Biochemist: The target is a DUF222 domain-containing protein from Micromonosporaceae, and the binder is a nanobody. Residues are numbered sequentially along each chain, not by an antibody scheme.
Target sequence: MTYLRGEALMPANVLHQPRVAFDAARTLVDVCAADDIFAWYGDQLAAVLGPSYQRDLLATRTELTRSQRVDIRNIETGKWRVKLEDVLRTRADIAERLHHLTQSATTRLARE
Starting nanobody: EVQLVESGGGLVQAGGSLRLSCVASGIISSNRLLAWYRQPPGNERDWVATIWRSITEYADSVKGRFTVSRDNAKNTLYLQMNSLEPEDTATYYCWDLNRKIWGQGTLVTVSS

In silico complex, binder last:
Amino acid sequence: MTYLRGEALMPANVLHQPRVAFDAARTLVDVCAADDIFAWYGDQLAAVLGPSYQRDLLATRTELTRSQRVDIRNIETGKWRVKLEDVLRTRADIAERLHHLTQSATTRLARE
Amino acid sequence: EVQLVESGGGLVQAGGSLRLSCVASGIISSNRLLAWYRQPPGNERDWVATIWRSITEYADSVKGRFTVSRDNAKNTLYLQMNSLEPEDTATYYCWDLNRKIWGQGTLVTVSS
């Protein structure tokens, strides 16, 4: 998929669940290093996916802070990618909400 | 300026219990990510527990035995340690993940 114009968004009918899950996973891991937006993102994630996801988010931030593995970001991204793909298979109705959260978080990360 | 002061360490028999406190000179709101770490003699600091709002995470080695909590009115973080084992011997530090500051540490020695 290529952008033919400078638009920031893909057409609405291009929302692809594995891509939504992957983009969300990458952005989530970036948010864990962004103190200013972590609490906001956690609240939004809980609103979209449920409150247990705040616990999972905290666990990821803890791992990213304490781990000395050079590939810890890739490991955490992979874990979230699988988790989100599984959720979207059973709750396809939240794909657009998760996509919009990802866009919002990306915008906030860029303002840092 | 914020300072963290740990207290409550000491000598305790294996199987015993101990409660550590960490008093902050500034406000520790529920949005602060606070943690306990420990440094066994001659080793690196190891993560023990993290608290954010009402959400807690624990290292596998302490799950079910240690409980982290906080009293925001007293600007105090607690670590309740039960069923202590000799391998729990360490200097325990409290850590403010947001401000990236450590306390001075409090020594816990667990004798067999």
The structures and outcomes we discuss are all computed by a prediction model, and no experiment has tested them. Let's begin in CDR3 with L97E. How does that mutant compare with the start?

Structural biologist: It is predicted to bind better, so L97E is carried forward into the working design. The old leucine only grazes the target's D35 and T65. The new glutamate forms a salt bridge with the target's R61 and a hydrogen bond to T65, while also packing against T65. A likely reason is that a negative charge suits a spot beside an arginine better than a greasy side chain does.

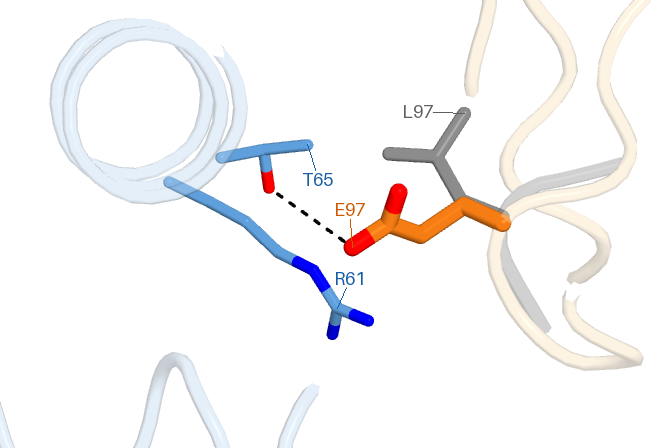
Close-up of L97E with target residues R61 and T65; the old side chain is gray, the new one orange and the target blue. In every panel, a dashed line is a polar contact in that particular model; a bond that most other predictions lack is treated as absent in the text.

Biochemist: Next is CDR1, on top of L97E. What does L33V do?

Structural biologist: Hardly anything: the mutant is predicted to bind about as well as the working design, which stays as it was. L33 rests on the target's L58 and R61. V33 keeps R61 but touches F38 instead of L58. Both side chains are aliphatic, so one greasy contact probably makes up for the other.

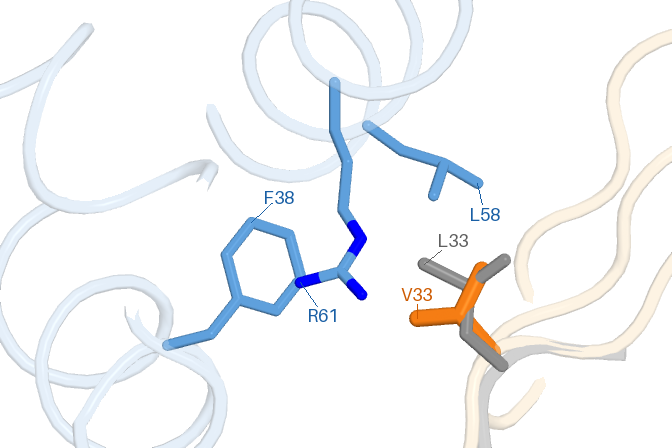
Close-up of L33V with target residues F38, L58 and R61.

Biochemist: And an aromatic ring at the same position, L33F?

Structural biologist: This mutant is predicted to bind worse, and leucine stays. On paper the contacts look richer, because F33 reaches F38 as well as L58 and R61. The binder's K100 also no longer sits close to the like-charged R61. The contacts therefore don't explain the loss, though the ring's extra bulk may fit poorly.

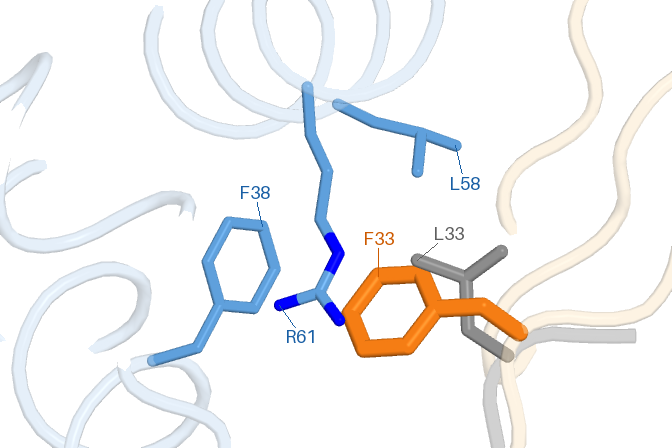
Close-up of L33F with target residues F38, L58 and R61.

Biochemist: Now CDR2. I55V removes a single methylene group. Does that matter?

Structural biologist: A great deal, it seems: the mutant is predicted to bind far worse, so I55 is kept. Isoleucine and valine touch the same three target residues, Q54, R55 and L58. Elsewhere, E97 stops packing on T65 and N98 loses its hydrogen bond to D35. Valine's smaller size may fill the site less well, but that seems a thin explanation for so large a drop.

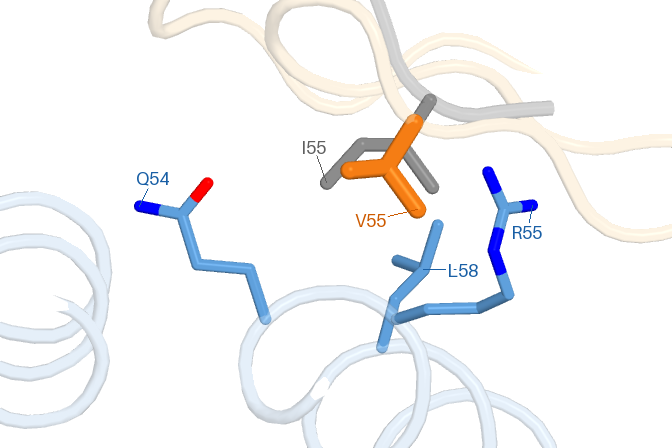
Close-up of I55V with target residues Q54, R55 and L58.

Biochemist: Back to CDR3, then. What about N98E?

Structural biologist: It is predicted to bind far worse, and N98 remains. The asparagine makes a hydrogen bond to the target's D35. The glutamate still lies against D35, but now two negative charges sit close together. Repulsion between them is the likely problem.

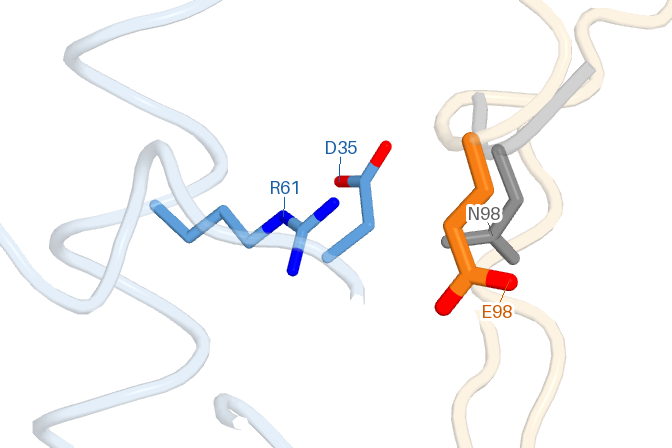
Close-up of N98E with target residues D35 and R61.

Biochemist: E57 is at the end of CDR2. How does E57F fare?

Structural biologist: The model expects worse binding, so this mutation is not kept. E57 packs on the target's A59 and hydrogen-bonds to T62. F57 still packs on A59, but phenylalanine has no polar group in its side chain to replace the bond to T62. That loss, with nothing visible gained in return, may account for the result.

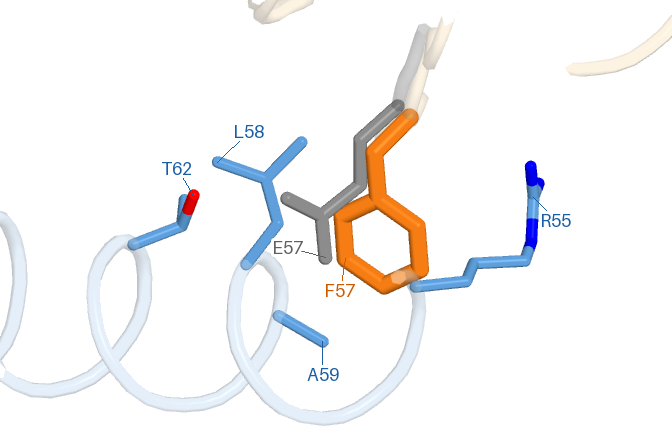
Close-up of E57F with target residues R55, L58, A59 and T62.

Biochemist: Position 55 again, this time with a polar side chain: I55T?

Structural biologist: Far worse binding is predicted, and isoleucine stays. The model cannot place this mutant on the target with any confidence, so there are no new contacts to read. Threonine is smaller and more polar than isoleucine, which probably makes it a poor substitute against Q54, R55 and L58.

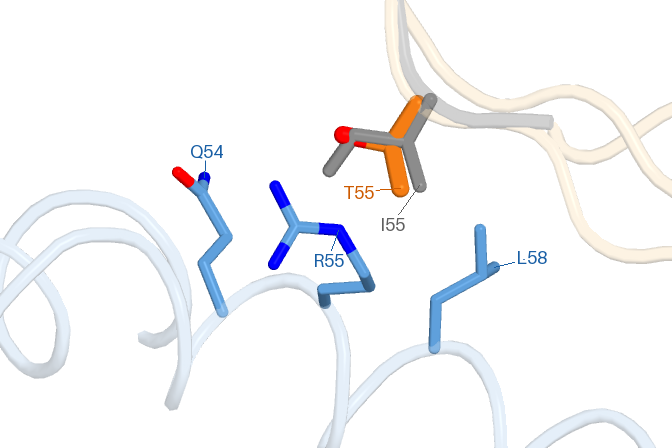
Close-up of I55T with target residues Q54, R55 and L58.

Biochemist: N98D keeps almost the same shape as asparagine but adds a charge. What happens?

Structural biologist: The mutant is predicted to bind far worse than the working design, which keeps N98. Here too the model finds no placement it trusts. Since the shape barely changes, the negative charge is the natural suspect: it would face the target's D35, where asparagine offers a hydrogen bond.

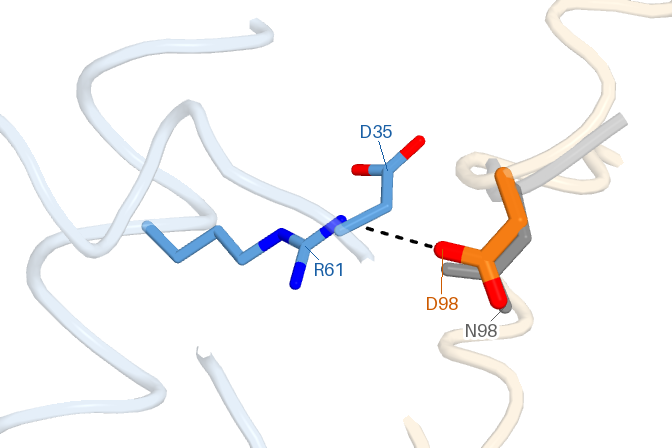
Close-up of N98D with target residues D35 and R61.

Biochemist: W52 is in CDR2. Can a smaller aromatic do its job, as in W52F?

Structural biologist: Not according to the prediction, which is for far worse binding. The tryptophan packs on the target's F38, A39, Q54 and L58, and phenylalanine loses Q54. Other contacts go too: the backbone hydrogen bond from T56 to R55, E97's packing on T65 and N98's hydrogen bond to D35. Tryptophan's larger surface probably matters here, and W52 stays.

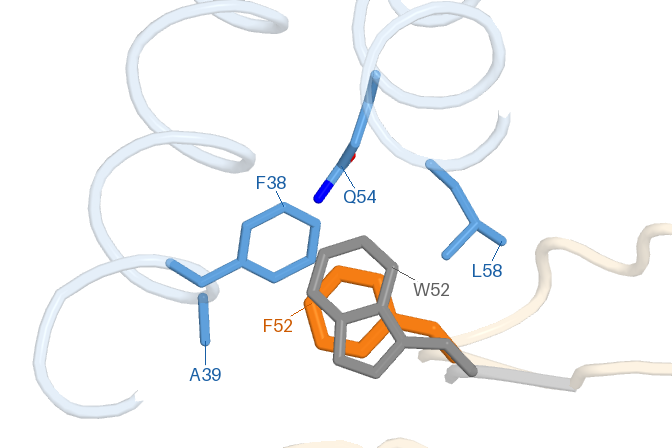
Close-up of W52F with target residues F38, A39, Q54 and L58.

Biochemist: Beside it is R53. What does R53Y do?

Structural biologist: It is predicted to bind worse, so the arginine is retained. R53 forms a salt bridge with the target's D43, whereas Y53 manages only a hydrogen bond to it. K100 gains a salt bridge with D35, but T56 and E57 lose their hydrogen bonds to R55 and T62, and E97 ends up near the like-charged D35. A neutral tyrosine probably can't replace a positive charge facing an aspartate.

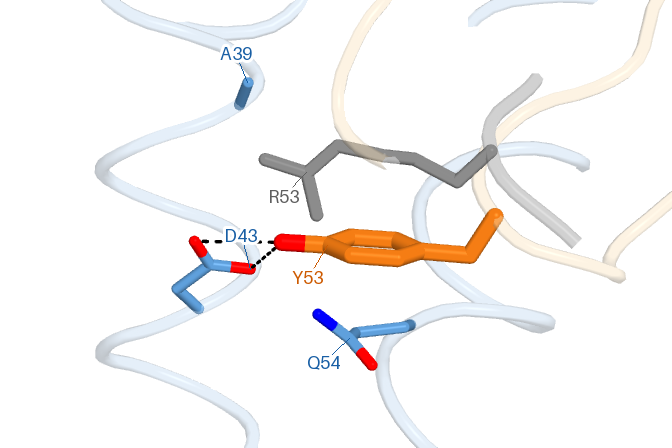
Close-up of R53Y with target residues A39, D43 and Q54.

Biochemist: T50S, at the start of CDR2, trims one methyl group. Is that tolerated?

Structural biologist: No, the mutant is predicted to bind far worse, and threonine stays. T50 packs on the target's L58. S50 loses that contact and merely brushes T62, while E57 gives up its hydrogen bond to T62. The missing methyl would weaken a greasy contact with L58, although the size of the drop is surprising.

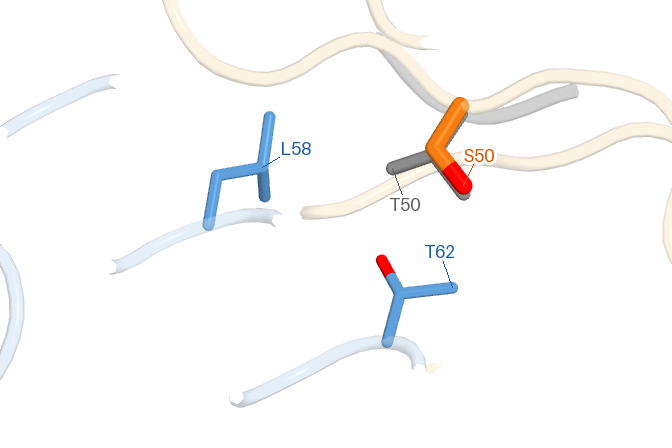
Close-up of T50S with target residues L58 and T62.

Biochemist: In CDR1, what does N31D change?

Structural biologist: Essentially nothing: predicted binding is level with the working design, and N31 is left in place. Both asparagine and aspartate make only slight contact with the target's A39. A side chain so loosely engaged probably has little influence, charged or not.

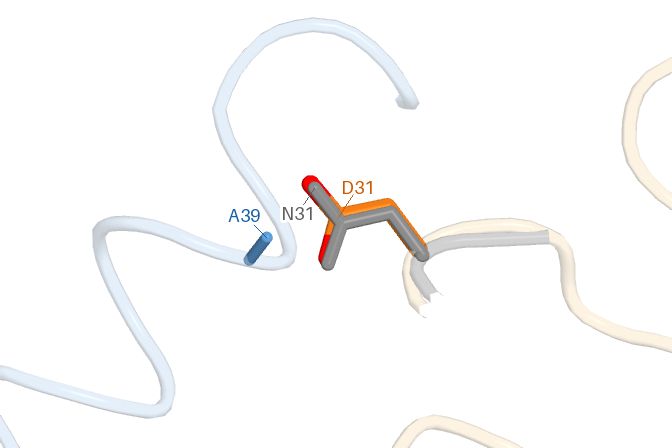
Close-up of N31D with target residue A39.

Biochemist: Let's revisit position 33 with a flexible, unbranched side chain: L33M.

Structural biologist: Binding is predicted to be worse, and L33 holds its place. M33 keeps L58 and R61 and adds F38, yet N98 loses its hydrogen bond to D35. As with phenylalanine, more contacts at position 33 don't bring better binding. Methionine's longer, floppier chain may settle less well than leucine.

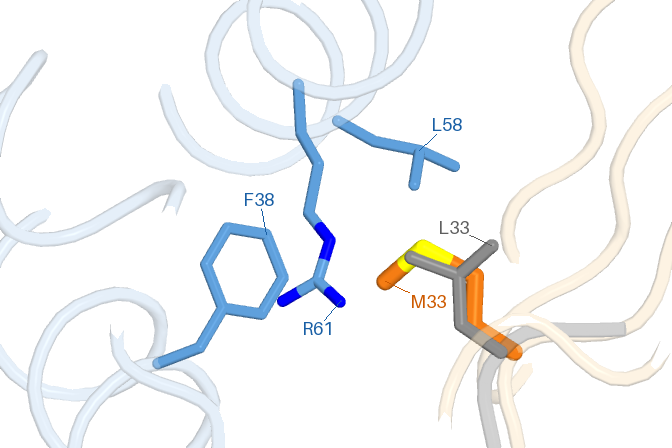
Close-up of L33M with target residues F38, L58 and R61.

Biochemist: T56 is in the middle of CDR2's contact region. What about T56L?

Structural biologist: That mutant is predicted to bind worse, so T56 is kept. The working design's hydrogen bond to the target's R55 comes from the backbone at position 56, not from the threonine side chain. With leucine there, the bond disappears and the residue has no lasting contact with the target. The bulkier side chain may disturb the local backbone.

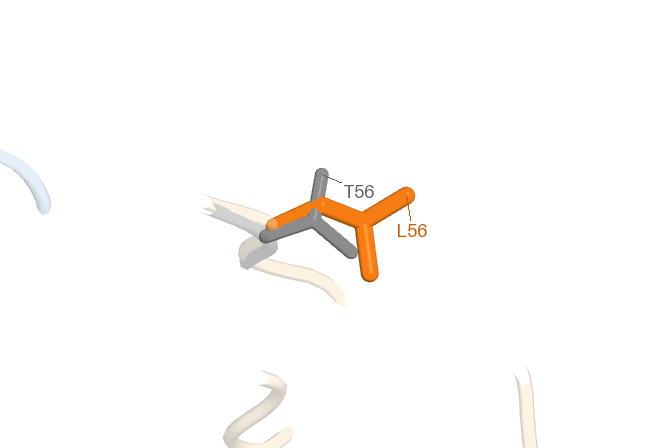
Close-up of T56L, with no target residue close enough to be drawn.

Biochemist: Position 57 once more, now with an aliphatic side chain: E57L?

Structural biologist: The mutant is predicted to bind far better, so the working design now carries L97E/E57L. Leucine gives up the glutamate's hydrogen bond to T62, just as phenylalanine did. Unlike phenylalanine, it packs on R55 and L58 as well as A59. That broader greasy contact probably more than pays for the lost bond.

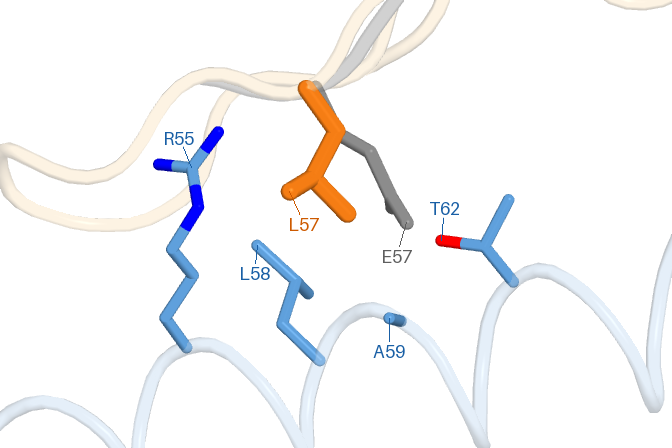
Close-up of E57L with target residues R55, L58, A59 and T62.

Biochemist: With both mutations in place, what does L33W do?

Structural biologist: It is predicted to bind far worse, and leucine stays. W33 touches L58, R61 and T65, but the whole nanobody shifts on the target and E97 loses its salt bridge with R61. The likely reason is size: tryptophan seems too large for this spot.

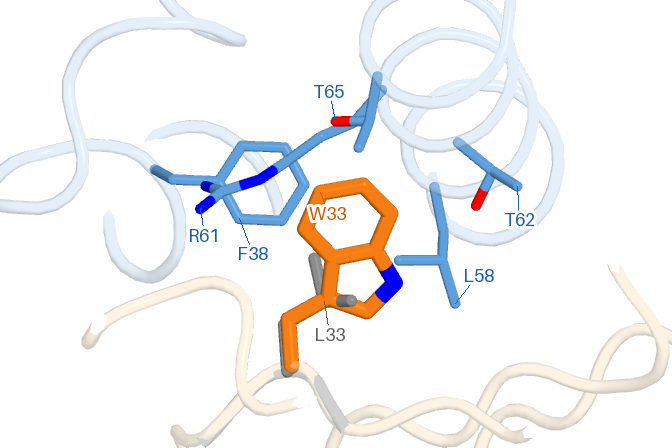
Close-up of L33W with target residues F38, L58, R61, T62 and T65.

Biochemist: And a charged side chain at position 55, I55E?

Structural biologist: Worse binding is predicted, so I55 remains. The glutamate keeps contact with R55 but loses Q54 and L58. A new hydrogen bond from the binder's E44 to the target's Q68 doesn't rescue it. A charged side chain is probably a poor partner for L58.

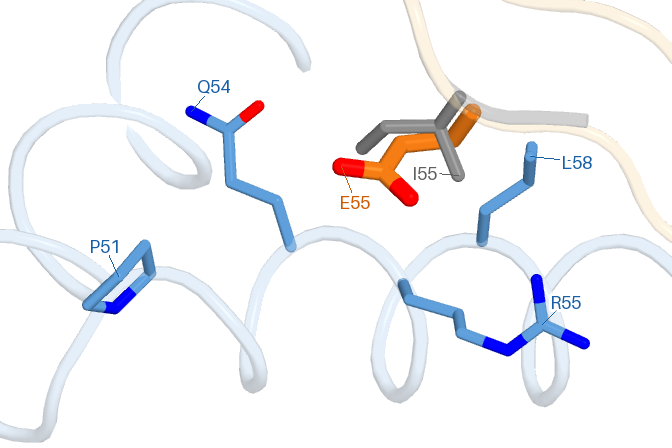
Close-up of I55E with target residues P51, Q54, R55 and L58.

Biochemist: What about a small polar residue in CDR1, L33S?

Structural biologist: This one is predicted to bind worse than the working design, which keeps L33. Serine barely reaches L58 and R61, where leucine packs firmly. N31 gains packing on A39 and E97 on R61, but evidently not enough to compensate. Serine is probably too small and too polar here.

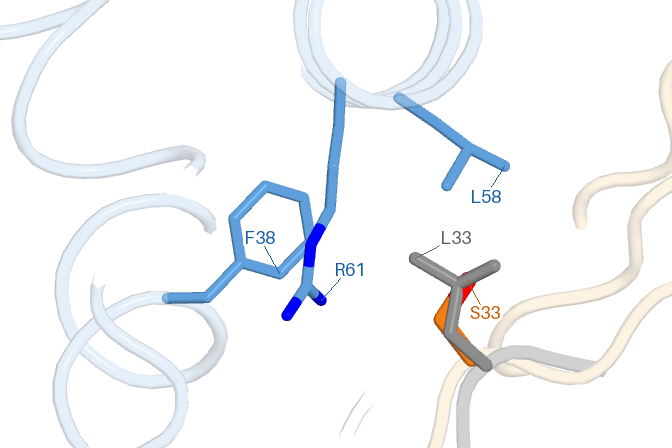
Close-up of L33S with target residues F38, L58 and R61.

Biochemist: So which design finishes best?

Structural biologist: The L97E/E57L double mutant, which is predicted to bind far better than the start.
Final nanobody: EVQLVESGGGLVQAGGSLRLSCVASGIISSNRLLAWYRQPPGNERDWVATIWRSITLYADSVKGRFTVSRDNAKNTLYLQMNSLEPEDTATYYCWDENRKIWGQGTLVTVSS

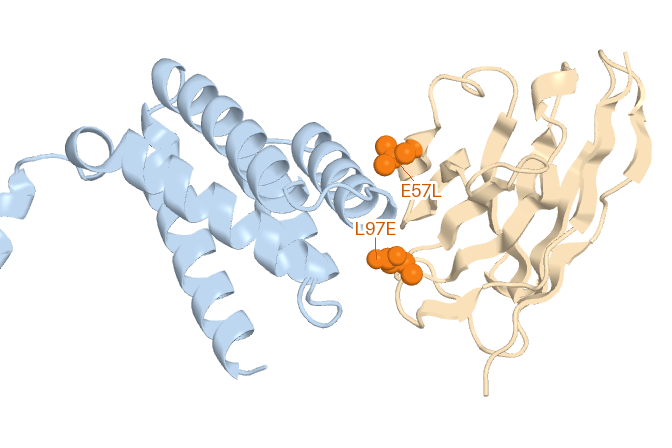
The whole final complex, with the target pale blue, the binder pale orange and the side chains that differ from the start shown as orange spheres.

Biochemist: What does this target want from a binder, then?

Structural biologist: The predictions favor a greasy CDR2 centered on the target's L58. Position 52 wants tryptophan's full breadth, and position 55 wants isoleucine, since valine, threonine and glutamate all do worse. Position 50 wants threonine rather than serine. At position 57, leucine beats both glutamate and phenylalanine, so shape seems to count as well as greasiness.

Charge matters around that core. Position 53 favors arginine facing D43, and position 97 favors glutamate, which can pair with R61. Position 98 should stay a neutral asparagine, because both acidic replacements near D35 are predicted to be costly. Position 56 is best left as threonine, whose backbone bonds to R55.

In CDR1, position 33 suits a mid-sized aliphatic: leucine or valine. Avoid serine, methionine and the large aromatics there, even when they appear to add contacts. Position 31 seems indifferent to the one change tried.